Engineer: This site mixes oily side chains, exposed strand backbone and positive charges, and a binder has to suit them all within one small fold. The target is a ClpX-type ZB domain-containing protein from Bdellovibrionota, possibly just one domain of it.

The target sequence is: MRTDLNELKNFLEYDFNKKMEFNPQYYKKAFARDLGISATALNEFLAGKRELSYKNINTVFRYINSRVHCSWCDRHKDNTKFLIQGPRNQYICNICVDKCNEIVRDYCR

The starting minibinder, 64 residues long, is: SPSNGVITFEELIAIMEEQAKKVKDKKRAQELIDKVQEAYDKGADLPVLALYIVLFIQLVEENQ

In silico complex, binder last:
Amino acid sequence: MRTDLNELKNFLEYDFNKKMEFNPQYYKKAFARDLGISATALNEFLAGKRELSYKNINTVFRYINSRVHCSWCDRHKDNTKFLIQGPRNQYICNICVDKCNEIVRDYCR
Amino acid sequence: SPSNGVITFEELIAIMEEQAKKVKDKKRAQELIDKVQEAYDKGADLPVLALYIVLFIQLVEENQ
């Protein structure tokens, strides 16, 4: 759990910024509501002032797990061997990488 | 396998760097790694990132 705290902060900040890119009026209180935790808990966690409670950690991880899927084929991470993390909270799974490899080999050979 | 089914970008680069040690054309391998890093830094769309990863995979496979 401790080894993922910086990755957790980075994921949440990236996800918030992506949502704000789609809707410039989107704000931290709305994000906290979507996560299922209080705005105070979210803001203090991101600022490094407090750790999340175990309840809030579980809630945030459920949110993250529901959002982690291949951006290409929509398979959830549990239905793939692995996902490769790309920019802007994008992922590509091993199945899609294999398909892309087949396409490139067929086209370039 | 990665611990949670996700290869982070840092882990991807580390894997590619390790594989590049086994390739004869080390200049080409490094060029593709640099392209992957550049695509990531620029926030490129997934197809662009995937292209460079695939080209690297093919280079490694051809040097087996």

Analyst: Every structure and binding outcome here is computed, not measured. The binder's opening loop lies along target strand residues L83 to Q85. Its second helix meets G86 and P87, and its third runs from W72 to the target helix bearing V104 and R105. Residues numbered up to 64 in this discussion are the binder's, and higher ones are the target's.

Engineer: Take Y to R at position 40, in the second helix, where the ring rests on target G86 and P87. Does the binder attach better?

Analyst: No, it is predicted to attach less well, so the start remains the running best. The mutant has no reliable placement. Glycine and proline probably suit a flat ring better than a flexible, charged chain.

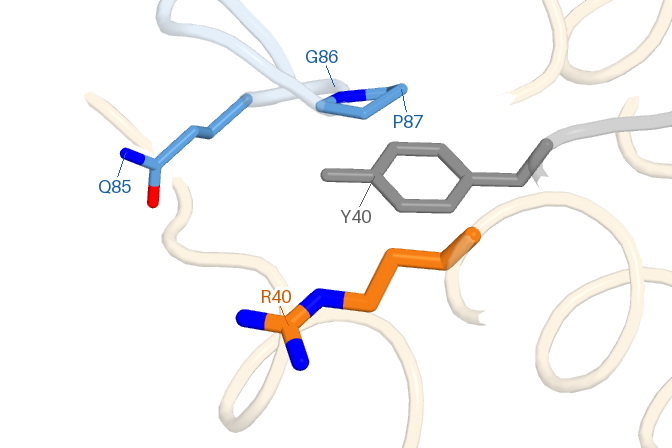
Y to R at position 40 near Q85, G86 and P87, with the old side chain gray, the new one orange and target residues blue. Only one of the repeated predictions is pictured each time, with dashes for its possible hydrogen bonds; a bond that most other predictions lack is treated as absent in the text.

Engineer: Next are I to W at position 7 and L to M at position 51. Loop residue I7 lies against target F82 and I84 and pairs its backbone with L83 and Q85; L51 has no lasting target contact. Is association disrupted?

Analyst: Yes, the prediction is weaker association, with an uncertain binding arrangement. Tryptophan may crowd the strand pairing, though either replacement could be responsible.

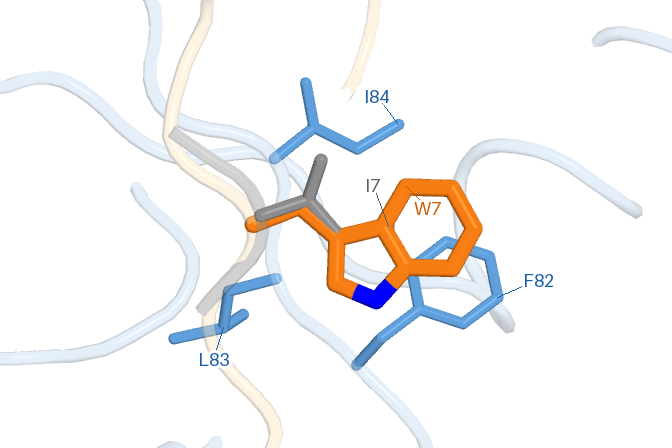
I to W at position 7, beside target F82, L83 and I84.

Engineer: Consider D to P at position 45 and A to V at position 50. D45, just before the third helix, forms a salt bridge with target R88, and A50 grazes I92. Where does this mutant stand?

Analyst: Ahead in predicted binding, so it becomes the running best. V50 presses against I92 and C100, while L46 lets go of I92 and P45 only brushes R88. Valine may fill a hydrophobic gap and proline may steady the helix's start, but their effects cannot be separated.

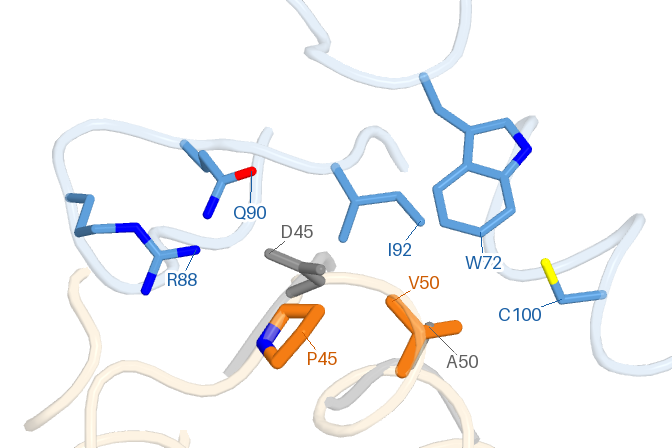
D to P at position 45 and A to V at position 50, with target W72, R88, I92 and C100.

Engineer: Would V to K at position 6 with L to F at position 12 be a step backward? V6 leans on target Y91, and L12, in the first helix, on I84.

Analyst: Yes, modelled binding worsens and no dependable complex emerges. Lysine near target K77 could be repelled, or phenylalanine could be too bulky.

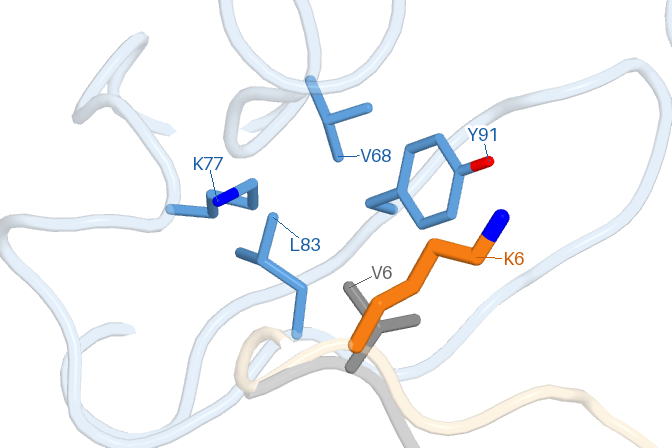
V to K at position 6, among target V68, K77, L83 and Y91.

Engineer: Suppose the only differences are L to P at position 12, against target I84, and I to V at position 57, which skims V97 and N101. Does binding stay the same?

Analyst: No, it is expected to fall sharply, and the binder's position becomes unclear. Proline lacks the amide hydrogen a helix needs, making it the likelier cause, though it is not isolated.

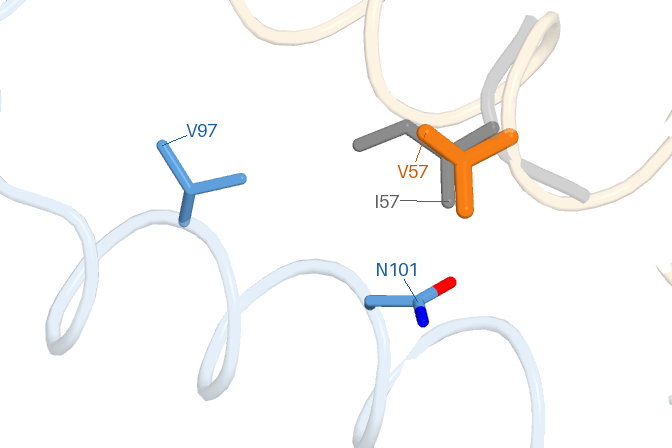
I to V at position 57, near target V97 and N101.

Engineer: What about I to K at position 7, against target F82 and I84, with G to Q at position 43, whose backbone hydrogen-bonds to R88? Is attachment better?

Analyst: No, it is predicted to be far poorer, without a trustworthy structure. Lysine brings charge to an oily patch, and the loop at 43 may need glycine's backbone freedom.

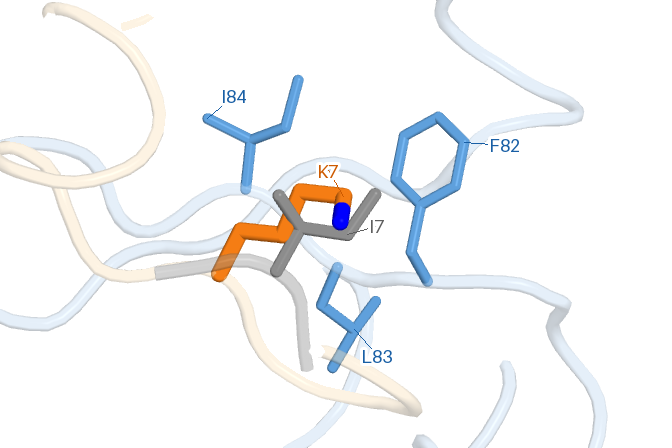
I to K at position 7, beside target F82, L83 and I84.

Engineer: F9, in the first helix, makes a backbone hydrogen bond to target Q85. Does F to Q at position 9 disrupt association?

Analyst: No, computed association improves, giving a new running best. Q9 itself hardly meets Q85, and L12 leaves I84. However, Y40 gains a hydrogen bond to the Q85 backbone, L46 regains I92, and V50 reaches W72. The benefit seems indirect, perhaps from the helices settling differently.

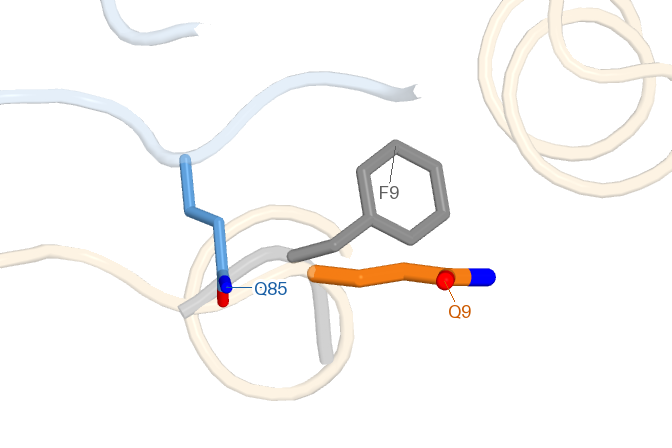
F to Q at position 9, next to target Q85.

Engineer: Now I to H at position 7, on target F82 and I84, and V to Y at position 54, which nestles against C100, N101 and V104. How does this compare with the running best?

Analyst: It is predicted to be far behind, with no convincing placement. Histidine may be too polar for its patch, and tyrosine too large to fit between the helices.

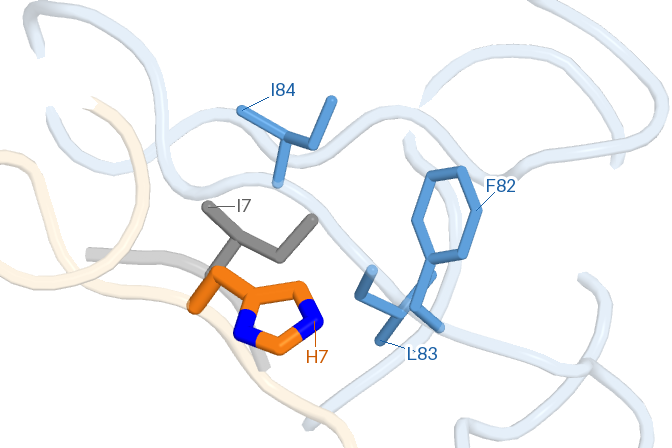
I to H at position 7, beside target F82, L83 and I84.

Engineer: Is Q to M at position 9 with I to V at position 53 a step backward? Q9 grazes target Q85, and I53, in the third helix, sits against I84.

Analyst: Yes, a large one in the model. M9 still only grazes Q85, V53 falls short of the target, and V50 loses W72. The shorter side chain plausibly leaves a gap over I84, though methionine may contribute.

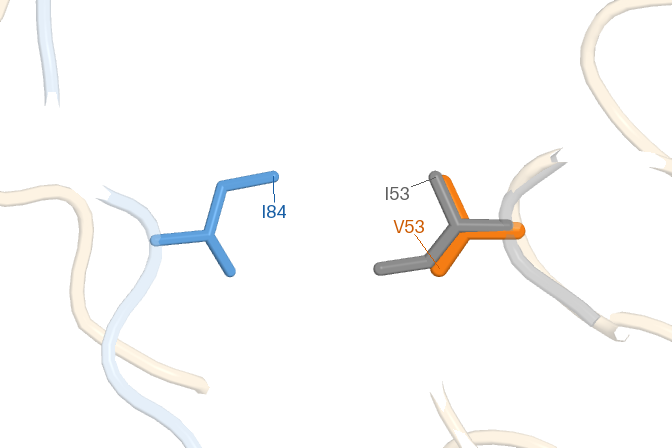
I to V at position 53, facing target I84.

Engineer: With just V to A at position 6, against target Y91, and A to G at position 44, lightly touching P87 and R88, would binding remain the same?

Analyst: Yes, about the same is predicted, and the running best stays. A6 touches L83 and Y91, and G44 keeps its faint contacts. N4 gains a hydrogen bond to Y91 and L12 returns to I84, while G5 loses its backbone bond to L83. Those shifts may cancel out.

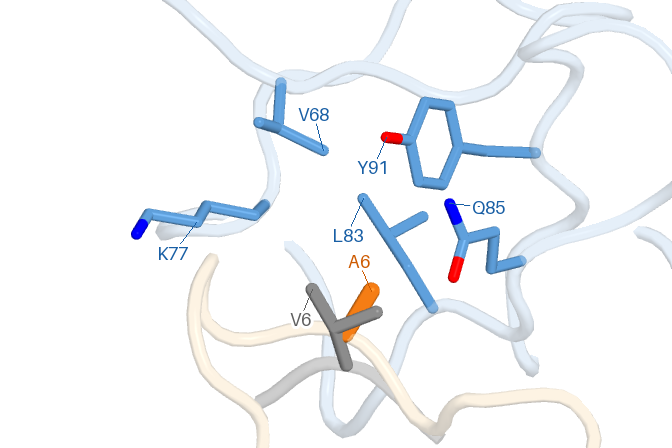
V to A at position 6, with target K77, L83, Q85 and Y91.

Engineer: Y40 covers target G86 and P87 and hydrogen-bonds to the Q85 backbone. Does Y to V at position 40 improve attachment?

Analyst: No, predicted attachment weakens. V40 keeps no stable target contact, and V50 loses W72. Hydrophobicity alone seems insufficient without tyrosine's reach, ring and hydroxyl.

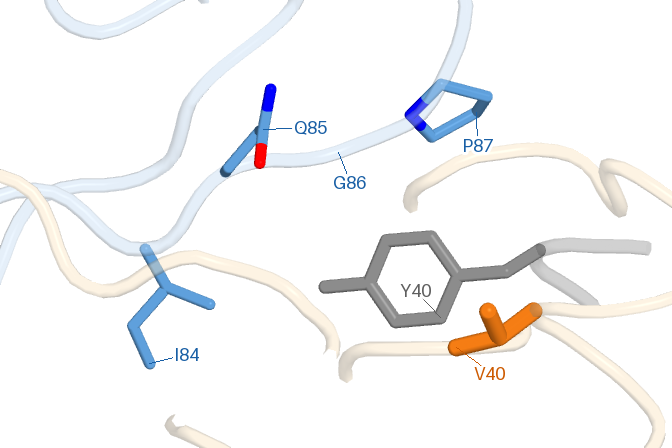
Y to V at position 40, near target I84, Q85, G86 and P87.

Engineer: Take I to M at position 7, on target F82 and I84, with V to T at position 54, on C100, N101 and V104. Does that disturb association?

Analyst: Yes, the model has it weakening. M7 preserves both the packing and the backbone pairing, but T54 retains only V104, and I53 loses I84. That points toward threonine's hydroxyl suiting the site poorly, without clearing methionine.

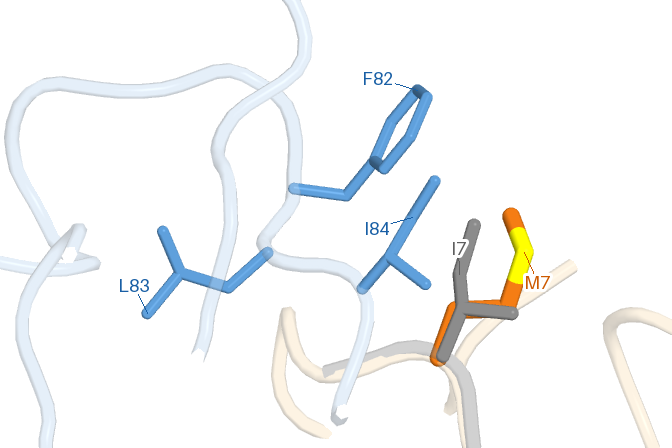
I to M at position 7, beside target F82, L83 and I84.

Engineer: Where does I to P at position 57 stand? That third-helix isoleucine makes only glancing contact with target V97 and N101.

Analyst: Far behind in predicted binding. P57 has no persistent target contact, and neighboring Q58 loses its hydrogen bond to the N101 backbone. Proline probably distorts the helix, so even a marginal contact position can matter by holding others in place.

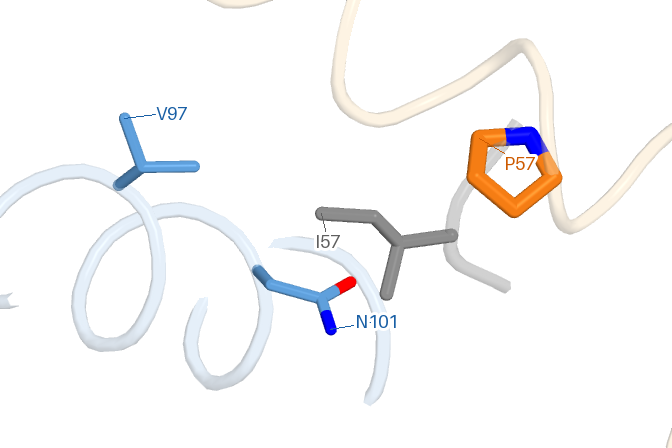
I to P at position 57, near target V97 and N101.

Engineer: Would V to I at position 6 with L to V at position 46 set the binder back? V6 meets target Y91, and L46, early in the third helix, meets W72, Q90 and I92.

Analyst: Yes, binding is expected to worsen. I6 touches K77 as well as Y91, but V46 holds only Q90 and I92. Losing the W72 ring is a plausible cause, though both replacements are in play.

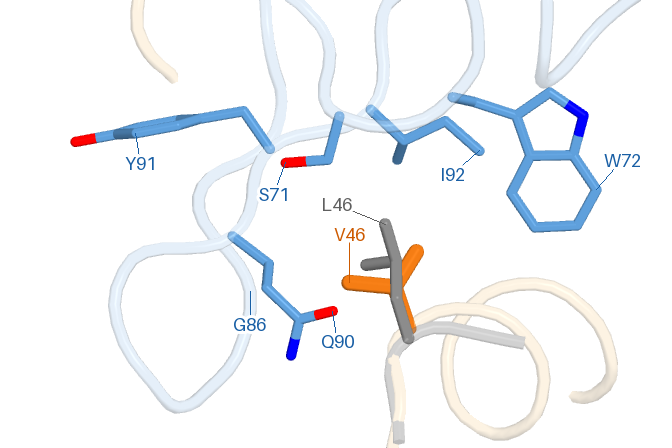
L to V at position 46, with target W72, Q90, Y91 and I92.

Engineer: If I to S at position 7 and L to M at position 46 are the only differences, is binding unchanged? I7 covers target F82 and I84; L46 covers W72, Q90 and I92.

Analyst: No, a steep drop is predicted, and the complex is poorly defined. Serine offers little hydrophobic surface and methionine lacks leucine's branched shape, so both contact patches may suffer.

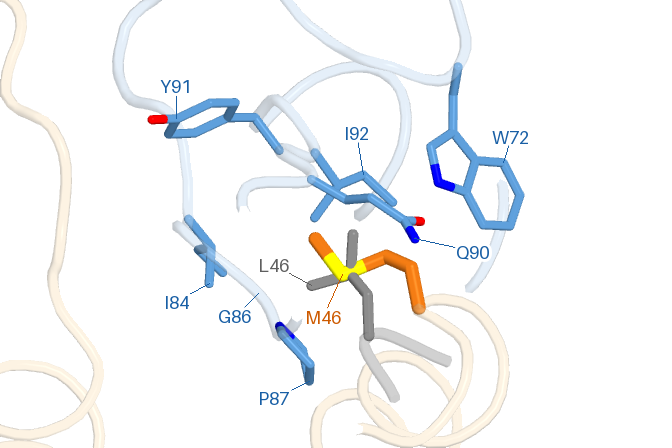
L to M at position 46, among target W72, I84, Q90 and I92.

Engineer: Consider Y to W at position 40 with P to D at position 45. Y40 bonds to the target's Q85 backbone and rests on G86 and P87, while P45 brushes R88. Does it attach better?

Analyst: No, less well by prediction. W40 lies against Q85, G86 and P87 without the hydrogen bond. D45 restores the R88 salt bridge, but L46 loses I92 and V50 loses W72. Apparently that bridge cannot offset the losses.

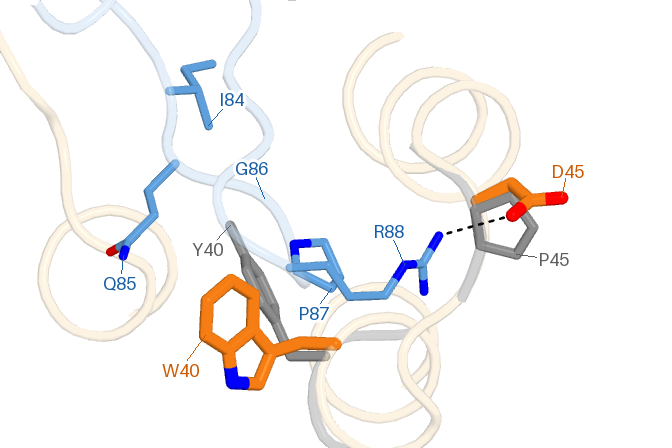
Y to W at position 40 and P to D at position 45, with target Q85, G86, P87 and R88.

Engineer: Do L to F at position 49 and E to D at position 62 disrupt association? In the third helix, L49 just reaches target G86 and P87, and E62 has no regular partner.

Analyst: No, predicted association strengthens, and this becomes the running best. F49 lies against I84, G86 and P87, and D62 forms a salt bridge with R105. The ring probably fills spare space and the shorter acid may be better aimed, but neither earns sole credit.

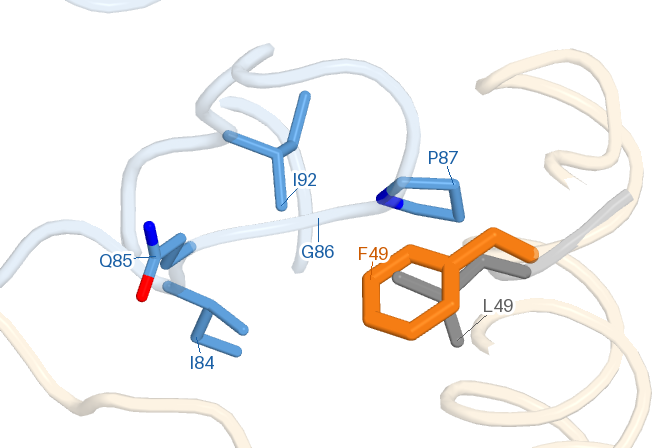
L to F at position 49, with target I84, G86, P87 and I92.

Engineer: Which design is best overall?

Analyst: That last mutant, which carries Q9, P45, F49, V50 and D62. It is predicted to bind far better than the start, with a confidently modelled interface.

Its sequence is: SPSNGVITQEELIAIMEEQAKKVKDKKRAQELIDKVQEAYDKGAPLPVFVLYIVLFIQLVEDNQ

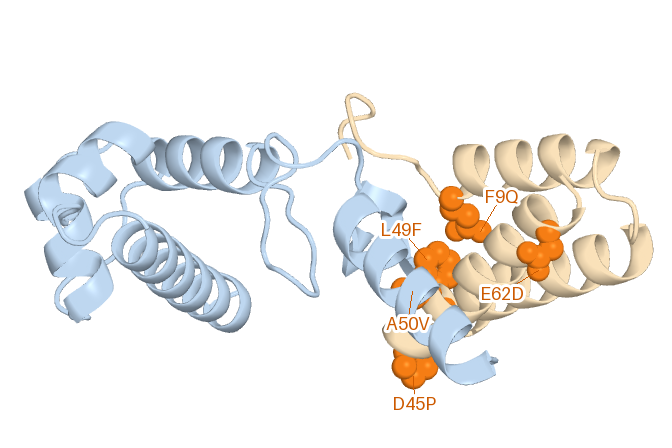
The whole final complex, with the target pale blue, the binder pale orange and side chains that differ from the start as orange spheres.

Engineer: So what does this target want from a binder?

Analyst: The predictions favor an opening loop paired with target L83 and Q85, with isoleucine at 7 over F82 and I84. They favor tyrosine at 40, whose ring covers G86 and P87 while it bonds to Q85, and glutamine over phenylalanine at 9.

Along the third helix they favor a fitted hydrophobic face: L46, P47 and V50 around target W72, F49 and I53 toward I84, and V54 against C100, N101 and V104. Polar residues finish it, with Q58 bonding to N101 and acids at 61 and 62 meeting R105. The salt bridge from 45 to R88 appears dispensable.

They disfavor proline within helices, replacing Y40, shortening 46 or 53, and polar or oversized side chains at 7 and 54, although much of that evidence comes from paired replacements.